# Side-chain swaps in a minibinder against coagulation factor XIII B chain-like protein

The target was coagulation factor XIII B chain-like protein from Colubroidea.

Target sequence: MKSWLPLVAAVLLWPGSSSQNACEEPEDIDFGEIVSIEKAKYLENDRVQYSCNPAYVLEGSEWIQCKGQKWTPHPPKCLAPCSITRQQLATKKLFVFGSQRKARLIQSNHNVQFQCNEGYVLVAPSVRKCFDGYMDFPLCISERGKNCSGPPRIENGDIISLSEKLYRSGSSVEFRCQTYYAMEGQNRSFCDNGTWTKVP

Starting minibinder: MSREALREIFVRAPGVSKEDKVFFFMLVVAFEYKMKGKTLTEETKKQLDKEFKEEAKYFKKKLGLSDEEIEEIRKDFMDELKYVFQ

Predicted starting complex, target first:
């Protein structure tokens, strides 16, 4: 007869058997905090809840659970908002669509639509997205700048806009790739005060 | 984070105008309301206007703002609430 008593006794007498299933203290996250009830010890199936600071957006799971002495899934990330200051708008000749040239705070993954001030042409797209504190601003090109001469040629593509001898500041030309080539970047170049913007 | 710590972060923010310091601080306060499940009701607007008036006392003194500057910021803040709560 194989003995079960030594196996059972070893398990029952194992020091700290209950605490051996515990998870370590859950990790802190940047720009957020744990909002569930704090415990001295975290056991199998215990859960911890995270919350982000105001204006931050939670990415991932707000709950994590102790499974097999490990927290799963990984803690979430708190994504930063983007700020649009009045100085940035004034300098760049922009305003936010439907506003009075006001500053704005945009949450991550939210869009904002810009317009150029009168006398400027917006280089598309006008809608920009905030992600984790990063957002770029559209370029506004003055209509009062110097004219441009003919646009530069591109390798493996053609201009499909009508040909002109002179282009006013703020005007643009459209390119199309030749058969078997793919265009990288924008398909338009703008005349900006006598100089064409970067070509595709 | 405490309200006091938040005020100090905005007061010390480099490269930001004193008007925008107050405006962004108050937008964070409005986002706190949204996070707590508030929606943009007339009661919420009234509460946030009251919050603005109390915080304005601190920022007016600390940043040297005029009453006219404070009132302009308040109007801009109240108009922005629709975008916070959308």
């Amino acid at each position: 007869m194989k003995s079960w008593l030594p196996l059972v006794a070893a398990v029952l007498l194992w020091p700290g058997s209950s605490s051996q299933n515990a998870c370590e203290e859950p990790e802190d996250i940047d720009f957020g905090e744990i909002v569930s009830i704090e415990k001295a010890k975290y056991l199998e199936n215990d859960r911890v809840q995270y919350s982000c600071n105001p204006a931050y957006v939670l990415e991932g799971s707000e709950w994590i659970q102790c499974k097999g002495q490990k927290w799963t899934p990984h803690p979430p990330k708190c994504l930063a908002p983007c700020s649009i200051t009045r100085q940035q708008l004034a300098t760049k000749k922009l305003f936010v669509f439907g506003s009075q040239r006001k500053a704005r705070l945009i949450q991550s993954n939210h869009n904002v639509q810009f317009q150029c001030n009168e006398g400027y042409v917006l280089v598309a797209p006008s809608v920009r997205k905030c992600f984790d504190g990063y957002m770029d601003f559209p370029l506004c090109i003055s209509e009062r700048g110097k004219n441009c001469s003919g646009p530069p040629r591109i390798e493996n593509g053609d201009i499909i806009s009508l040909s002109e001898k002179l282009y006013r500041s703020g005007s643009s030309v459209e390119f199309r790739c030749q058969t078997y080539y793919a265009m990288e970047g924008q398909n338009r170049s703008f005349c900006d005060n006598g100089t064409w913007t970067k070509v595709p | 984070m405490s309200r006091e710590a938040l005020r100090e972060i905005f007061v010390r923010a480099p490269g930001v105008s004193k008007e925008d310091k107050v405006f962004f601080f108050m937008l964070v306060v409005a986002f706190e309301y949204k996070m707590k499940g508030k929606t943009l009701t007339e009661e919420t607007k009234k509460q946030l206007d009251k919050e603005f008036k109390e915080e304005a006392k601190y920022f007016k003194k600390k940043l040297g703002l005029s009453d006219e500057e404070i009132e302009e910021i308040r109007k801009d803040f109240m108009d922005e609430l629709k975008y916070v709560f959308q």

All structures and binding outcomes here were predicted computationally, and none was measured.

1. Under D20Q/V28I, predicted binding was worse than for the starting design, which remained the incumbent. D20, on binder helix 2, had formed a salt bridge with target R86 and hydrogen-bonded to its backbone, whereas the neutral glutamine only brushed that region. I28, like the valine, hardly reached the target, so the lost R86 interactions were the likelier cause.

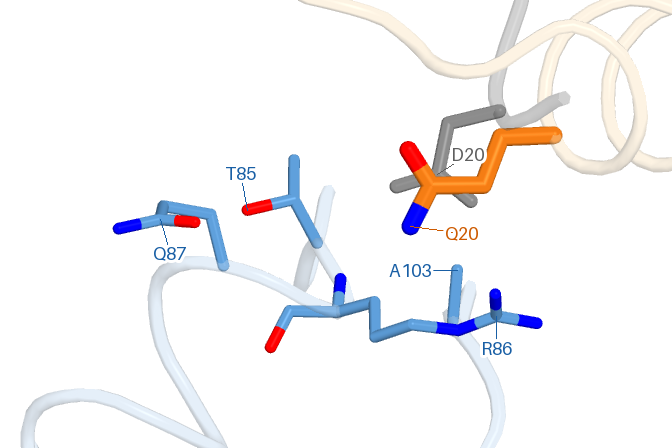
D20Q beside target T85, R86, Q87 and A103, with the old side chain gray, the new one orange and target residues blue. Each close-up shows one of several predicted models, with close polar atoms joined by dashes; the text goes by what most predictions agree on, which may be fewer bonds.

2. D20S/F24L greatly weakened predicted binding, and the binder could not be placed reliably. F24, also on helix 2, had lain across target S83, T85, A103, R104 and L105. Giving up that ring together with the aspartate's charge probably removed too much of the interface.

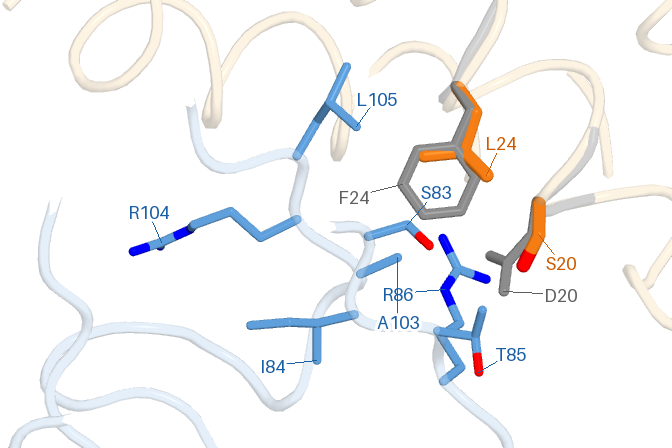
D20S/F24L laid onto the earlier design's pose, with target S83 to R86 and A103 to L105.

3. The F10Y/E32M variant looked like a better binder in the prediction and became the incumbent. Position 10, on helix 1, made no consistent target contact with either ring, while methionine rested against target P54 just as glutamate had. The contacts did not explain the gain, and neither swap could be credited alone.

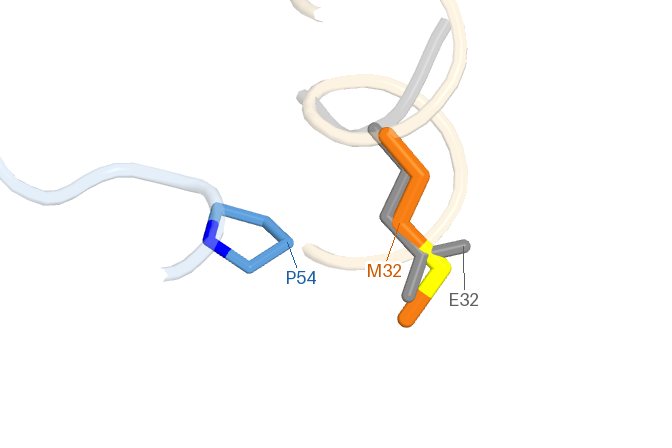
E32M beside target P54.

4. F24M/F31Y was computed to be unfavorable for binding. M24 kept target S83, R104 and L105 but lost T85 and A103. Farther along helix 2, Y31 preserved the phenylalanine's contacts with target P54, A55, L105 and Q107 and added a hydrogen bond to the L105 backbone, while binder L27 reached target R104. These gains may have been outweighed by methionine's narrower coverage.

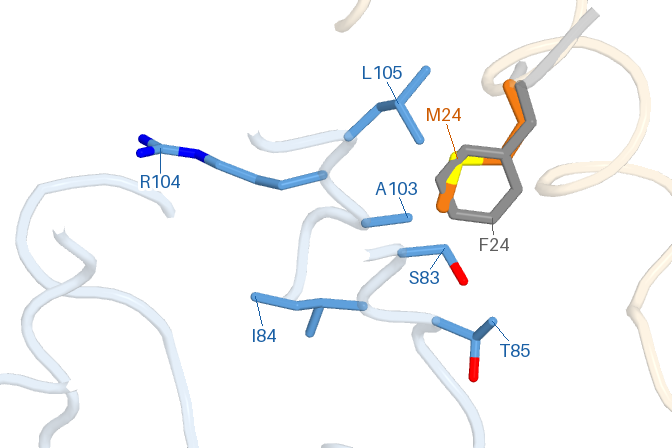
F24M beside target S83 to T85 and A103 to L105.

5. Under G15N/F31L, modelled binding was far worse, with no dependable arrangement of the complex. G15, in a binder loop, had only grazed target Q87, whereas F31 had covered the patch around target A55 and L105. Either the smaller side chain at 31 or the loss of a flexible glycine could have contributed.

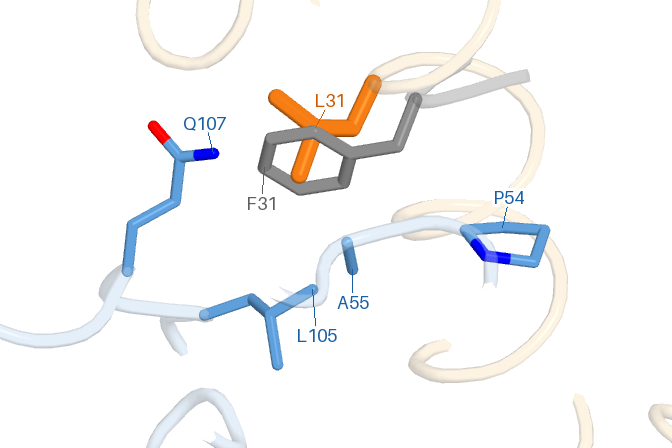
F31L beside target P54, A55, L105 and Q107.

6. L27F/F31L weakened predicted binding. F27 added target R104 to the leucine's contact with L105, but L31 held only target A55 and Q107, losing P54 and L105. Binder E80 and Y83 found new hydrogen bonds to target S99 and the G98 backbone, respectively, while binder K34 lost its bond to target Q107 and binder M35 left target P54. Moving the ring along helix 2 seemed to shift the fit unprofitably.

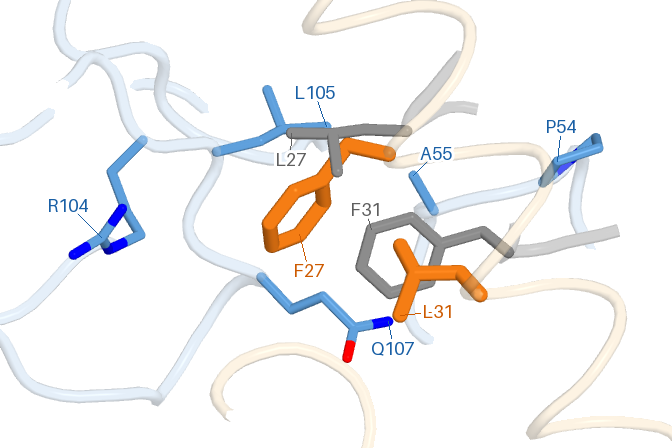
L27F/F31L beside target P54, A55, R104, L105 and Q107.

7. The F23Y/K34F variant looked like a far worse binder than the incumbent, and its predicted placement was uncertain. On helix 2, F23 had leaned on target A103, and K34 had hydrogen-bonded to target Q107. Phenylalanine cannot make that bond, and the added hydroxyl at 23 may have been hard to accommodate.

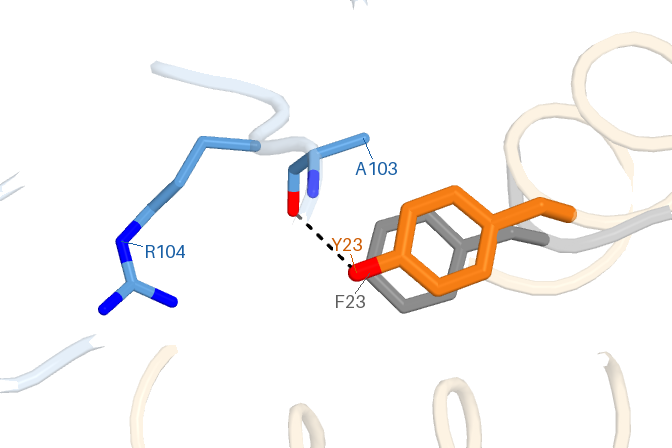
F23Y beside target A103 and R104.

8. F23T/D76I was strongly unfavorable for predicted binding and gave no trustworthy complex. D76, on helix 4, had paired with target R86 and lain against K102. Isoleucine removed an acid from this basic patch while threonine removed the ring beside target A103, and either loss could have mattered.

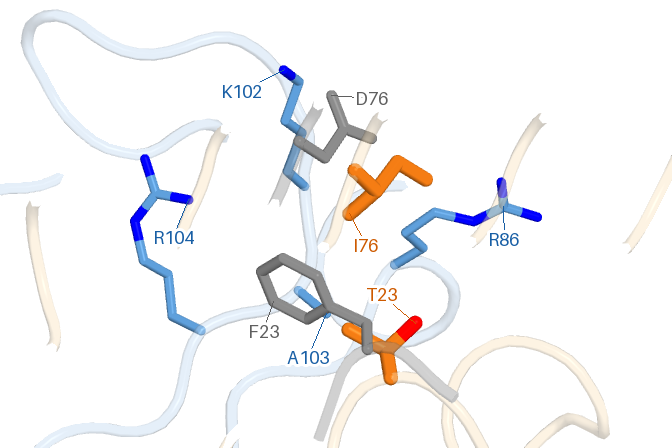
F23T/D76I beside target R86, K102, A103 and R104.

9. Under F23W/Y83S, computed binding was far worse, and the binding mode was left unresolved. Tryptophan may have been too bulky where F23 had met target A103. Serine, meanwhile, was probably too short to replace the Y83 ring of helix 4 against target R104.

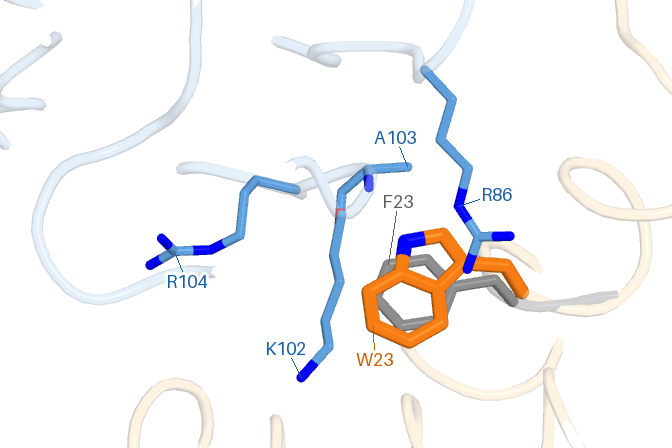
F23W beside target R86, K102, A103 and R104.

10. L27N/K34E weakened modelled binding. N27 still sat against target L105, but E34 lost the lysine's hydrogen bond to target Q107. Binder M1, L6 and V28 picked up target E33, P54 and A55, respectively, while binder F31 and M35 came off P54 and binder E80 lost its packing against target R104. With so much rearranged, no single cause stood out.

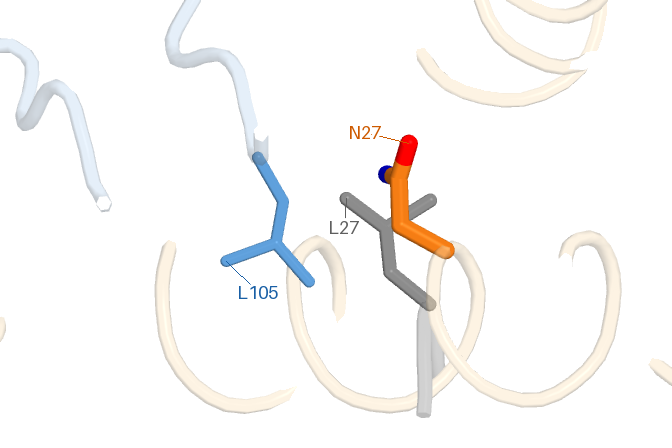
L27N beside target L105.

11. The M35G/D79N variant was predicted to be a worse binder than the incumbent. M35 had touched target P54, and D79, on helix 4, had formed a salt bridge with target K102. Neither replacement kept a steady contact, and glycine may also have loosened helix 2.

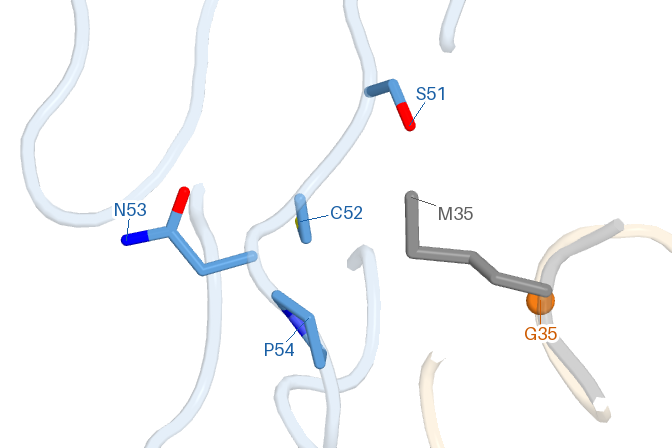
M35G beside target S51, C52, N53 and P54.

12. F24Y/V28A was highly unfavorable for computed binding, leaving no reliable docking. V28 had only skimmed target P54 and L105, so suspicion fell on position 24. The target residues surrounding that ring may have offered neither room nor a partner for a hydroxyl.

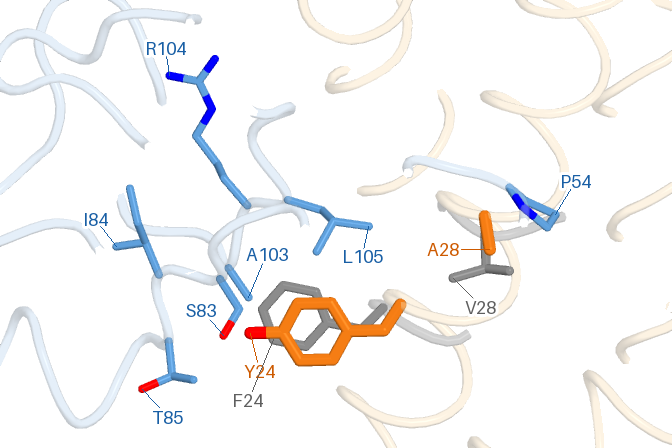
F24Y/V28A beside target P54, S83 to T85 and A103 to L105.

13. Under D20Q/Y83E, predicted binding was far worse, and the binder's position could not be established. The swaps removed both the charge facing target R86 and the ring lying against target R104. D20Q had been part of a milder loss in variant 1, which hinted that Y83E added damage of its own.

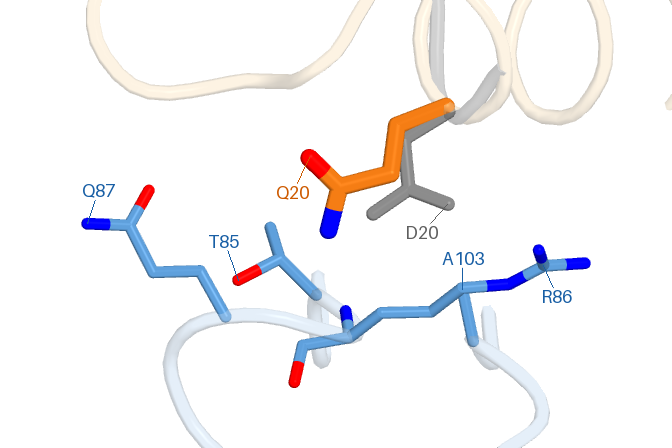
D20Q laid onto the earlier design's pose, with target T85, R86, Q87 and A103.

14. E19Q/M35I weakened computed binding. E19, on helix 2, had been at the fringe of target R86, and glutamine made no lasting contact, while I35 met target P54 as methionine had. These small changes did not clearly explain the loss, though weaker long-range attraction to the arginine was possible.

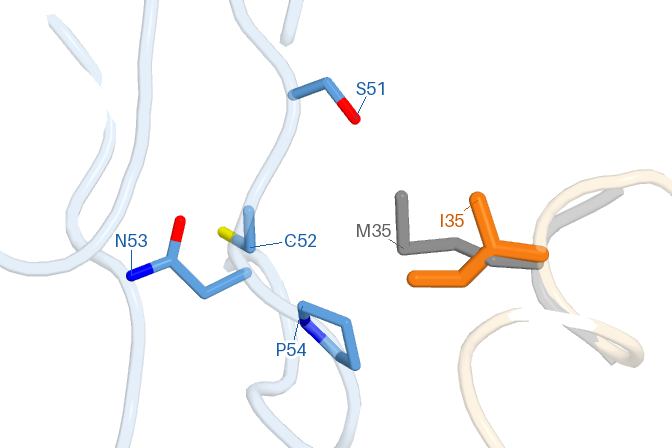
M35I beside target S51, C52, N53 and P54.

15. The D20E/Y83E variant looked like a far worse binder than the incumbent in the model. E20 kept the backbone hydrogen bond to target R86 and lay against T85, R86 and A103, but lost the salt bridge. E83 scarcely reached target R104, and binder K34 lost its bond to target Q107. An opposite charge was apparently no substitute for a ring alongside R104.

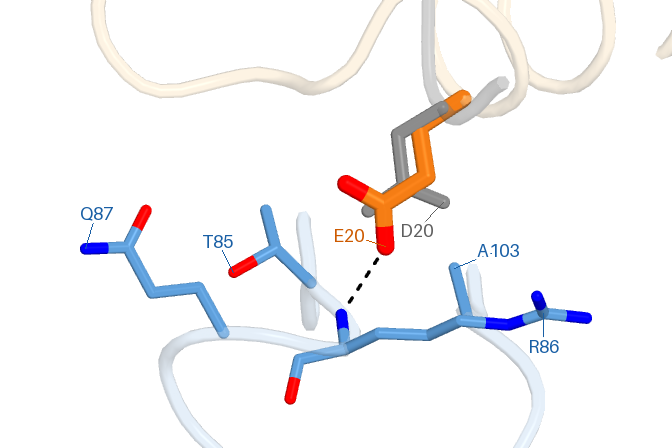
D20E beside target T85, R86, Q87 and A103.

16. L27T/V28A was favorable for predicted binding, and this variant became the incumbent. T27 kept the contact with target L105, and A28 remained peripheral. Binder M1 gained a backbone hydrogen bond to target E33 and contact with N53. Binder L6 settled onto target P54 as binder F31 and M35 left it, and binder K34 released target Q107. Smaller side chains may have let helix 2 seat better, but variant 10 had lost with a similar rearrangement, so contacts alone did not explain the gain.

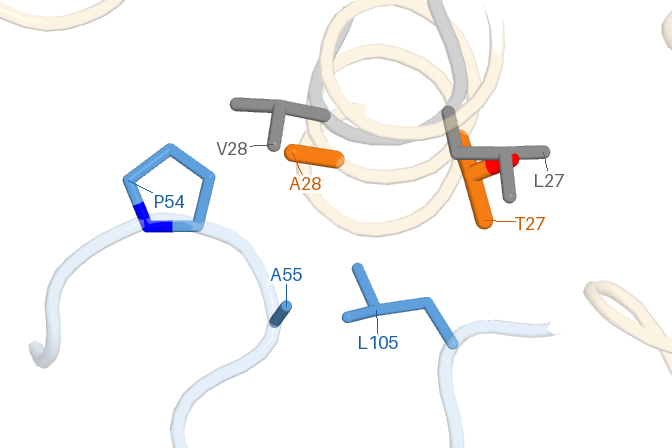
L27T/V28A beside target P54, A55 and L105.

17. Under D20E/M32E, predicted binding was essentially unaffected, and the incumbent stayed. E20 again kept the backbone hydrogen bond to target R86 without the salt bridge, and E32 still met target P54. New links from binder D79 to target K102 and from binder Y83 to the target G98 backbone may have compensated. The result pointed to Y83E as the main liability in variant 15 and suggested that methionine at 32 was not essential.

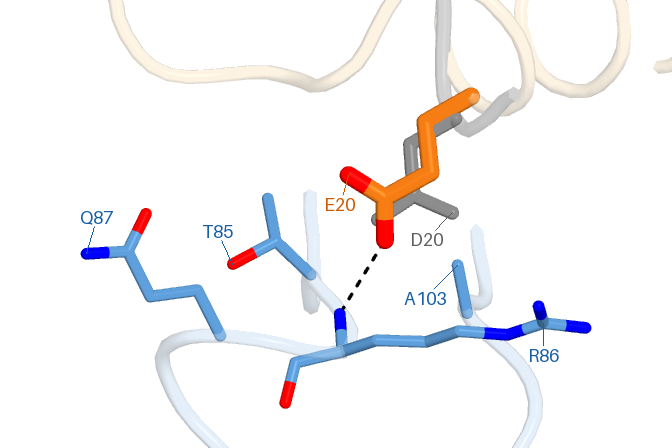
D20E beside target T85, R86, Q87 and A103.

The best design was variant 16, which carried F10Y/L27T/V28A/E32M. It was predicted to bind far better than the start, with a confidently modelled interface.

Final sequence: MSREALREIYVRAPGVSKEDKVFFFMTAVAFMYKMKGKTLTEETKKQLDKEFKEEAKYFKKKLGLSDEEIEEIRKDFMDELKYVFQ

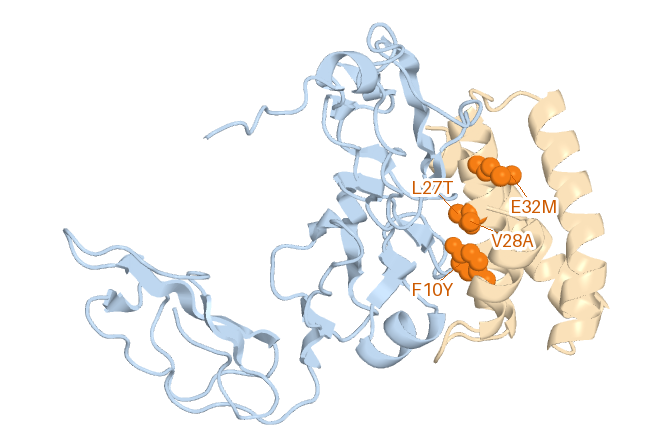
The whole final complex, with the target pale blue, the binder pale orange and side chains that differ from the start as orange spheres.

The predictions favored a binder that laid aromatic rings on this target and met its basic residues with acids. On helix 2, that meant F23 against target A103, F24 across target S83, T85 and A103 to L105, and F31 against target A55 and Q107. On helix 4, it meant Y83 alongside target R104. Binder D20 and D76 paired with target R86, and binder E80 with target K102 and R104; glutamate at 20 was tolerated in one setting. The small T27 and A28 were favored as a pair near target L105, while binder M1, L6 and M32 covered target P54.

The changes to avoid were replacing any of those interface rings, even with another aromatic, neutralizing the acids facing the target, and disturbing binder K34 or M35. Every variant that did so was predicted to bind worse, although the swaps always came in pairs, so the preference at any one position remains an inference.